Designing a nanobody against a Bro-N domain protein

A cysteine sits in a helix among aromatic and aliphatic side chains at the site considered here, on a Bro-N domain-containing protein from Ktedonobacter sp. The binder is a nanobody. Every structure and binding outcome below comes from computation, not measurement.

Target: MTNEPEQLHTSPFDATRQTTTEGGEYWSARDLAKLLSYSTWQKFQKVILQAQKACEQSGQAVADHFNHQVKMVPIGSGAQRNREDYQLSRYACYLLVQSKTYFTHFISS

Starting nanobody: EVQLVESGGGLVQTGDSLRLSCAASGSSSLILFMAWFRQAPGKQRELVARVDLFGITEYADFAKVRFTISRDTAKQTVYLQMSSLRPEDTAVYYCAVQTPRGPYWGQGTQVTVSS

This is the structural model for those sequences.
């Protein structure tokens, strides 16, 4: 008796998928940054900016794919800080993965 | 660290088919791309085909009609189905994978197509 293939073979990327109340899928940019091994959020934010430009240049609405999120989070003793994230579409994740830095390694001989 | 085990190469005649396989094993790092490259004697290594974690493929012009790349995510295995082989397809074929921590290459498997 085989289990559902998706449950047995979920990649780390698929495992972080979230669902809106309407059933749409999205990924947290914070989660994706960790999966892609970025050492700081700020480094990944630069990649997000580049992906947003690529999205816009392809004629896609950036807000449909990179839904900006900001939440005030406590940092101790009553102080709070803005913590930003994005709810990413699958297309946004594709653009972020397609960064030229990773592709360059495959092209060199 | 990812280890790559290639198989399926060999000596065949013009017009034959071959299926190359490459299984990735090692750490549970996310594999962003799996690909096949080839290198003929005296030539630069060139991309044959690649498939990303979303299933999107890209082929070199010489491969578009005759070769098919596929990925079995469950086995972390990439295949290259080569059809209608020609002598100019003679090369060492390399499996490659890209993870966030860098690329990994197989040792290569020889494909030789005789006239």
């Amino acid at each position: 008796m085989t289990n559902e293939p998706e449950q047995l073979h979920t990649s780390p990327f698929d495992a972080t998928r979230q669902t809106t109340t309407e059933g749409g899928e999205y990924w947290s940019a914070r989660d994706l940054a960790k999966l892609l091994s970025y050492s700081t959020w700020q480094k990944f934010q630069k990649v997000i900016l580049q992906a947003q430009k690529a999205c816009e240049q392809s004629g896609q609405a950036v807000a449909d794919h990179f839904n900006h999120q900001v939440k005030m989070v406590p940092i101790g003793s009553g102080a709070q800080r803005n913590r930003e994230d994005y709810q990413l579409s699958r297309y946004a994740c594709y653009l972020l993965v397609q960064s030229k830095t990773y592709f360059t390694h495959f092209i060199s001989s | 660290e990812v280890q790559l085990v290639e198989s399926g190469g060999g000596l065949v005649q013009t017009g034959d088919s071959l299926r190359l396989s490459c299984a990735a094993s090692g750490s549970s790092s996310l594999i962003l791309f799996m690909a096949w490259f080839r290198q003929a004697p005296g030539k630069q290594r060139e991309l044959v085909a690649r498939v990303d974690l979303f299933g999107i493929t890209e082929y070199a012009d010489f491969a578009k009609v005759r070769f098919t790349i596929s990925r079995d995510t469950a086995k972390q295995t990439v295949y290259l189905q080569m059809s209608s082989l020609r002598p100019e397809d003679t090369a060492v074929y390399y499996c490659a994978v890209q993870t966030p921590r860098g690329p990994y290459w197989g040792q290569g498997t020889q494909v030789t197509v005789s006239s």

Numbering runs sequentially along each chain, with no antibody scheme. All mutations are in the binder, and each variant is built on and compared with the running best, initially the starting nanobody.

Q: Is the variant with S to T at position 28, L to I at 30 and Q to A at 98 predicted to bind less well than the running best?

A: Yes, less well, and it has no reliable pose. Binder S28 and L30 only graze the area around target P12, while binder Q98 rests against target Y102 and F106. Shortening Q98 may cost that contact, but the mutations cannot be separated.

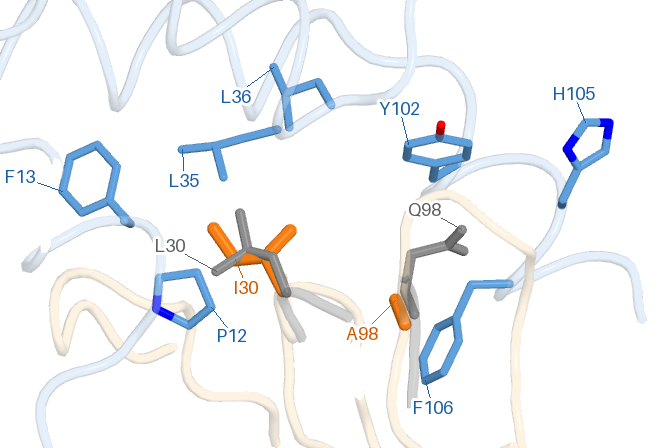
Q to A at 98 and L to I at 30 near target P12, L36, Y102 and F106, with old side chains gray, new ones orange and target residues blue. Only one of the repeated predictions is pictured each time, with dashes for its possible hydrogen bonds; the text goes by what most predictions agree on, which may be fewer bonds.

Q: Which direction does predicted affinity move with F to L at position 54?

A: Sharply downward, with no dependable pose. Binder F54, in CDR2, nestles among target F13, R90, C93, Y94 and V97. Leucine is also hydrophobic, so the ring's size and flat face probably matter.

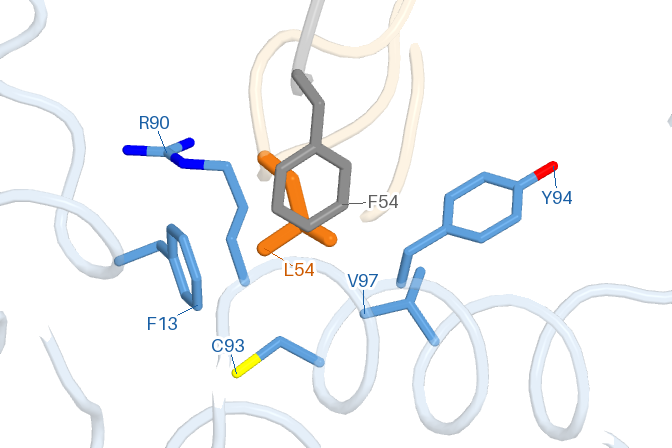
F to L at 54 among target F13, R90, C93, Y94 and V97.

Q: Can P to H at position 103 be expected to benefit engagement of the target?

A: No, it is about inconsequential. This CDR3 residue trades target H105 for F106, and binder L32 loses target L36. The running best stands.

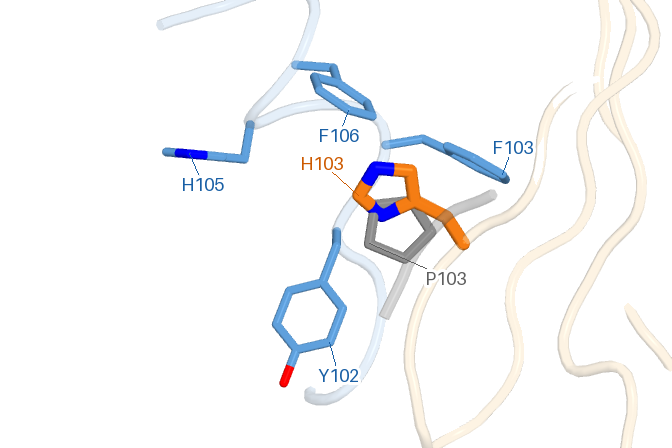
P to H at 103 beside target H105 and F106.

Q: Does the variant with K in place of F at position 54 bind less well in the model?

A: Yes, far less well, and its placement is uncertain. Lysine brings a flexible, charged chain to a largely hydrophobic patch beside target R90, likely a poor substitute for the ring.

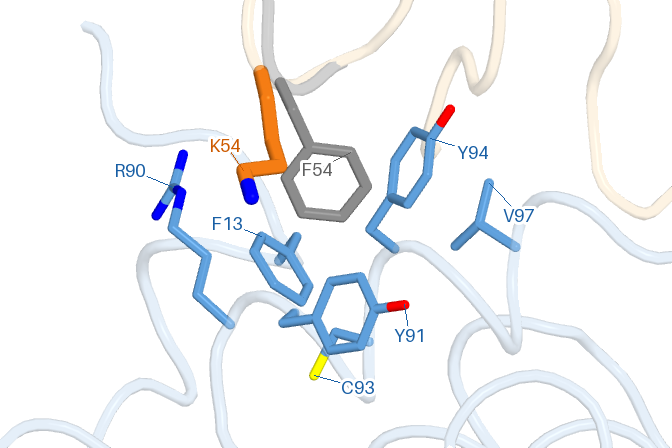
F to K at 54, overlaid on the earlier pose near target F13, R90 and Y94.

Q: Where does predicted affinity go with E to I at position 58, R to K at 101 and G to N at 102?

A: Upward, and all three are carried forward. Binder K101 settles against target S37, which the arginine only brushed, while binder L32 loses target V97. Positions 58 and 102 make no lasting contact before or after. No single mutation can take the credit.

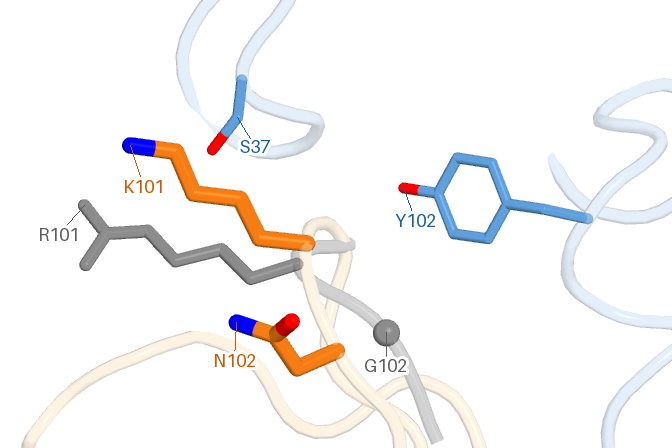
R to K at 101 and G to N at 102 with target S37 and Y102.

Q: Are S to G at position 28, L to G at 30 and L to G at 53 predicted to be beneficial together?

A: No, they are strongly detrimental, leaving no credible pose. Binder S28 hardly reaches the target, but L30 now lies against target P12, F13 and L35, and binder L53 against F13. Glycines remove that hydrophobic surface and may loosen the loops.

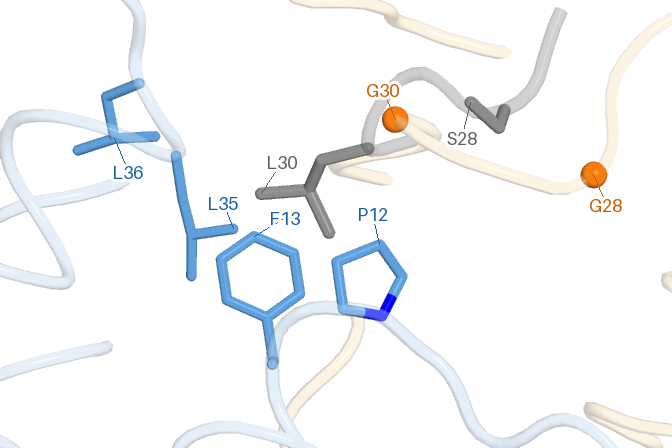
L to G at 30 and S to G at 28 near target P12, F13 and L35.

Q: Is the variant with L to Y at position 30 expected to bind less well?

A: Yes, much less well, with no settled pose. The space by target P12, F13 and L35 accommodates leucine, and may not suit a larger, rigid ring with a polar tip.

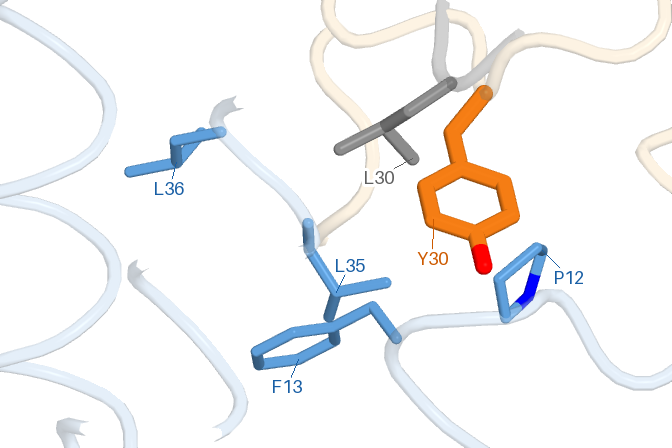
L to Y at 30 beside target P12, F13, L35 and L36.

Q: Which way does computed affinity move with S to R at position 28, F to L at 54 and P to A at 100?

A: Steeply downward, and the pose is unresolved. Binder S28 skims target P12, and binder P100 leans on target L36. The leucine at 54 is very damaging alone, so this says little about the other mutations.

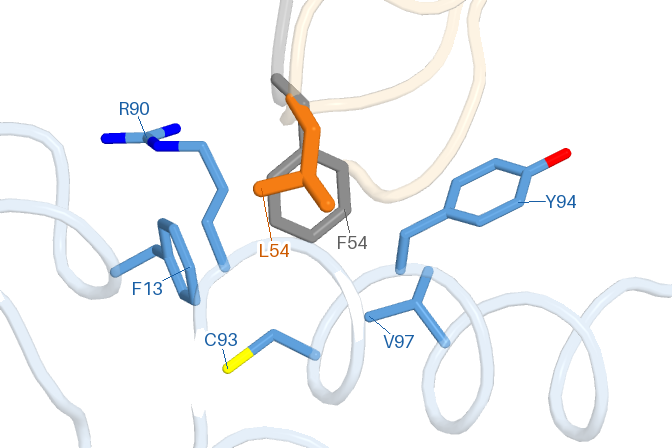
F to L at 54 with target F13, C93, Y94 and V97.

Q: Can P to V at position 103 be regarded as beneficial in the model?

A: Yes, and it joins the running best. The proline lay against target F106; in a shifted pose, valine meets target Y102 and F103. Binder L53 gains target V97 and binder Q98 hydrogen-bonds to the backbone of target Y102, while binder W105 loses F106. Since histidine gave no gain, valine's compact hydrophobic shape probably matters beyond merely removing proline.

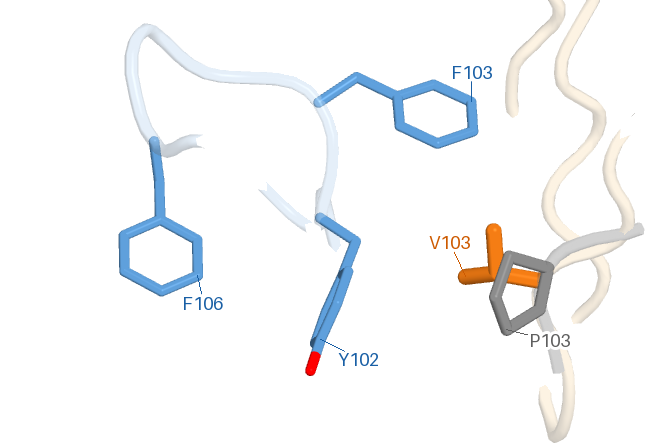
P to V at 103 near target Y102, F103 and F106.

Q: Is binding predicted to be weaker with T to A at position 57?

A: No, it is stronger, and the alanine is kept. Neither side chain holds a target contact, so any effect is presumably indirect. In the binder framework, E46 gains target F106, W105 gains target I107, and L47 forms a backbone-to-backbone hydrogen bond with target H105.

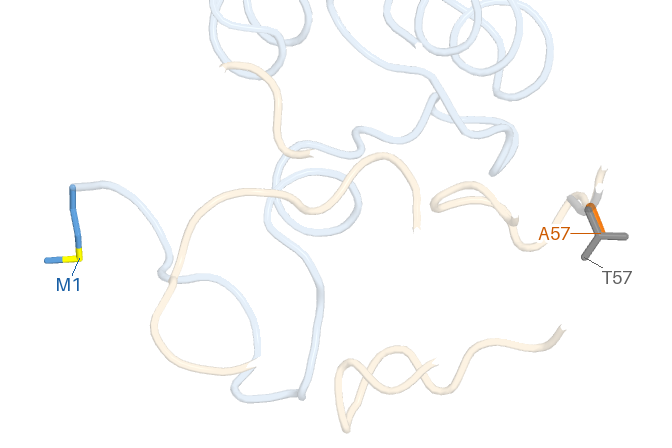
T to A at 57, drawn with target M1.

Q: In which direction do L to P at position 32, L to V at 53 and P to K at 100 take predicted affinity?

A: Far downward, with no trustworthy pose. Binder L32 and P100 both touch target L36, P100 also makes a backbone hydrogen bond to target K100, and binder L53 spans target F13 and V97. Lost hydrophobic contact or altered loop shape could be responsible.

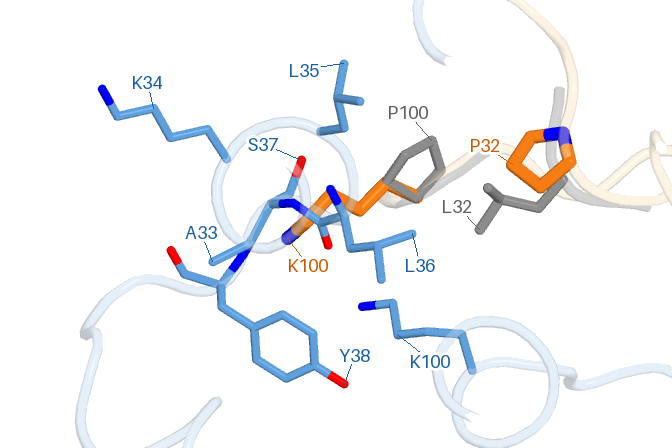
P to K at 100 and L to P at 32, overlaid on the earlier pose near target L36 and K100.

Q: Should F to Y at position 33, F to L at 54 and I to S at 56 be expected to help?

A: No, the combination is highly detrimental and cannot be placed with confidence. Binder F33 sits against target V97, Q98, T101 and F103, and binder I56 against Y94. Both replacements add polarity, though the mutation at 54 could explain the drop alone.

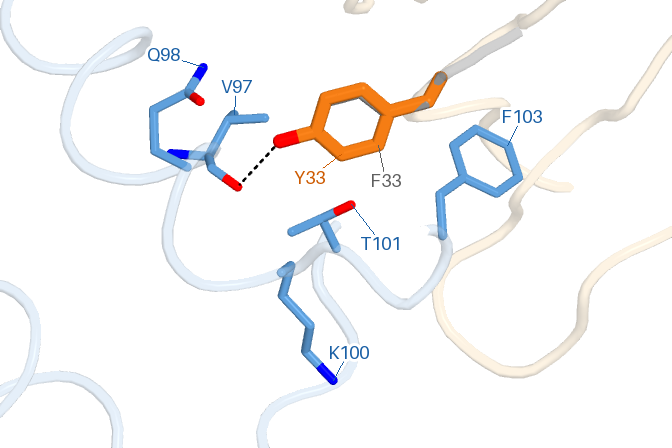
F to Y at 33 beside target V97, Q98, T101 and F103.

Q: Does the variant with A to S at position 96 bind less well, as modelled?

A: Yes, less well. Binder A96 touches target F103, and serine loses that contact, perhaps because a hydroxyl suits the aromatic surface poorly. Binder F37 swaps target I107 for F106, while binder E46 and L47 lose target F106 and T104, respectively.

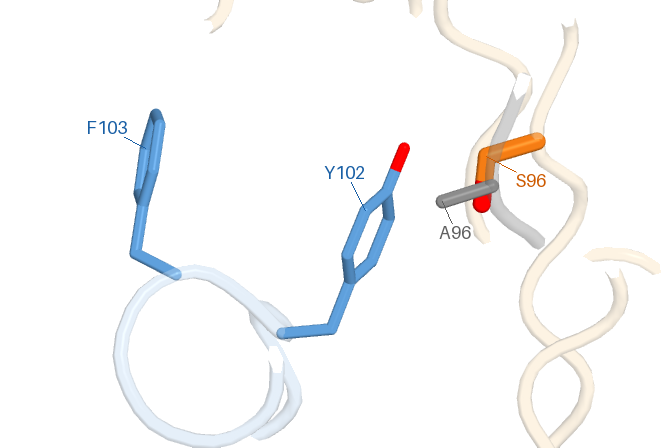
A to S at 96 near target Y102 and F103.

Q: Which direction does expected affinity move with R to L at position 50, F to Y at 54 and P to S at 100?

A: A long way downward, without a clear pose. Binder R50 hydrogen-bonds to target Q98 and the backbone of target F103, which a leucine side chain cannot do. Tyrosine adds a hydroxyl near target C93, and serine replaces the ring against target L36. Their shares are unknown.

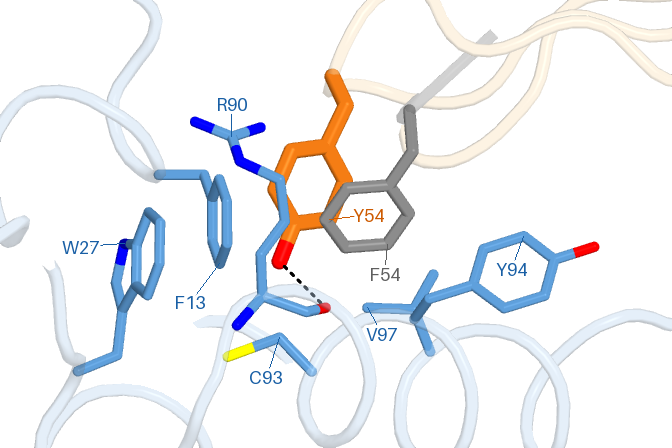
F to Y at 54 among target F13, W27, C93 and Y94.

Q: Are L to K at position 30, L to F at 32 and R to Y at 50 beneficial by prediction?

A: No, they are severely detrimental, and no firm pose emerges. They bring charge to target P12, add bulk at target L36 and remove the binder's hydrogen-bonding arginine. Any of these might be the cause.

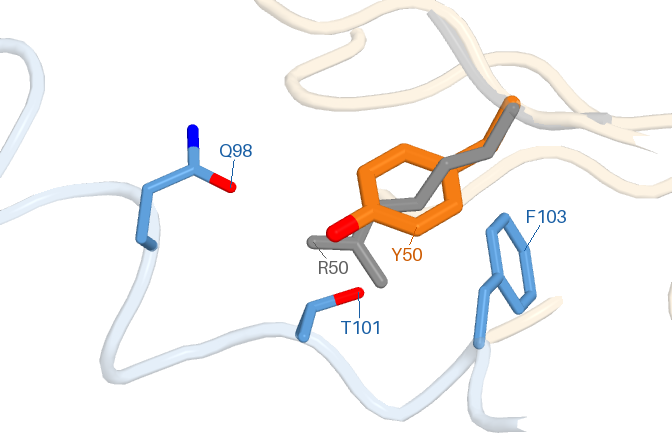
R to Y at 50, overlaid on the earlier pose near target Q98, T101 and F103.

Q: Is the variant with L to V at position 30, Q to A at 98 and P to E at 100 predicted to bind less well?

A: Yes, far less well, with its pose in doubt. Binder Q98 hydrogen-bonds to the backbone of target K100 and Y102, bonds that alanine's side chain cannot make. The binder's contacts with target P12 and L36 may also suffer.

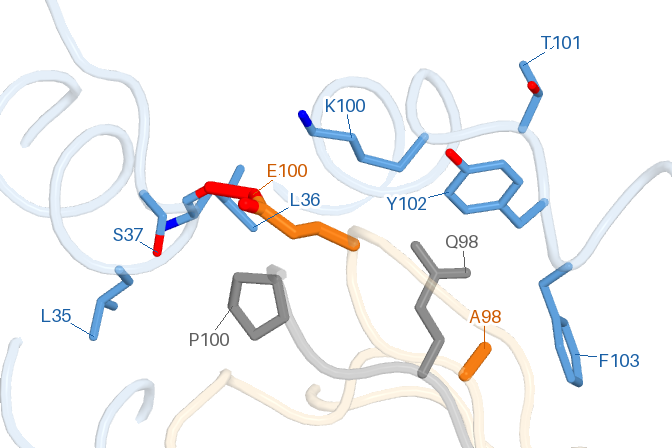
P to E at 100 and Q to A at 98 near target L36, K100 and Y102.

Q: Where does modelled affinity go with L to Y at position 30, D to T at 52 and P to F at 100?

A: Sharply downward, with no convincing pose. Tyrosine at 30 is already very costly alone in an earlier design. Threonine may also disturb binder D52's hydrogen bond to target Q98, and phenylalanine may crowd target L36.

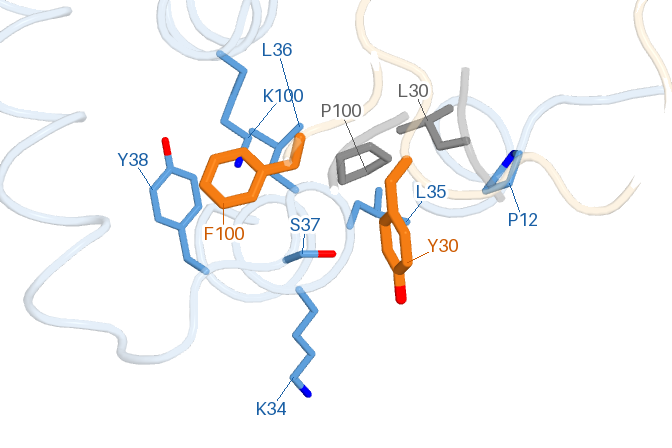
P to F at 100 and L to Y at 30, overlaid on the earlier pose near target P12 and L36.

Q: Can D to L at position 52 be regarded as beneficial for predicted engagement?

A: No, it is very detrimental, and the pose becomes unreliable. Binder D52 rests against target Y94 and hydrogen-bonds to target Q98. Leucine is similar in shape but nonpolar, which suggests that the polar group matters.

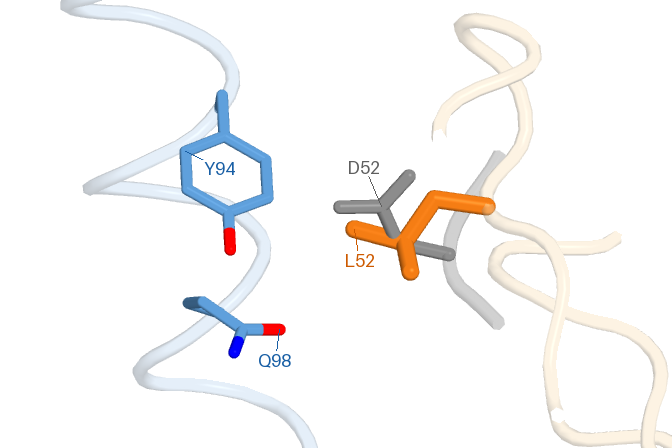
D to L at 52 beside target Y94 and Q98.

The best design overall carries T to A at position 57, E to I at 58, R to K at 101, G to N at 102 and P to V at 103. It is predicted to bind far better than the start, with a moderately confident interface.

Final nanobody: EVQLVESGGGLVQTGDSLRLSCAASGSSSLILFMAWFRQAPGKQRELVARVDLFGIAIYADFAKVRFTISRDTAKQTVYLQMSSLRPEDTAVYYCAVQTPKNVYWGQGTQVTVSS

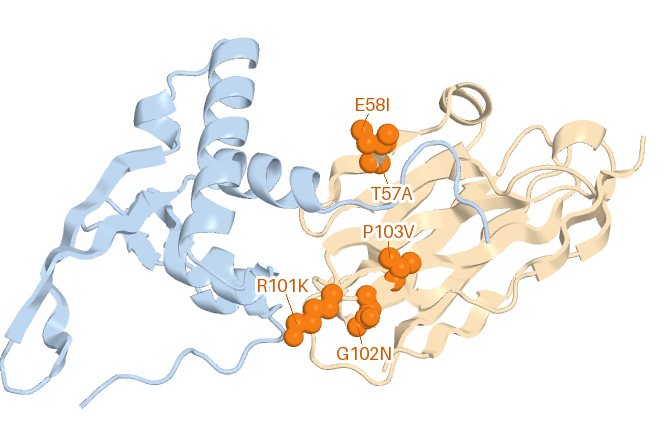
The final complex, with the target pale blue, the binder pale orange and side chains that differ from the start as orange spheres.

For this target, the predictions favor phenylalanine at binder position 54, among target F13, C93, Y94 and V97, and aspartate at 52, facing target Q98. They favor leucine at 30 near target P12, and small hydrophobic residues against target F103: alanine at 96 and valine at 103. Alanine at 57 appears to help indirectly. Binder R50 and Q98 supply hydrogen bonds, and L32, F33, L53, I56 and P100 supply hydrophobic contact, although these are changed only in combinations. The predictions argue against leucine or lysine at 54, tyrosine at 30, leucine at 52 and serine at 96.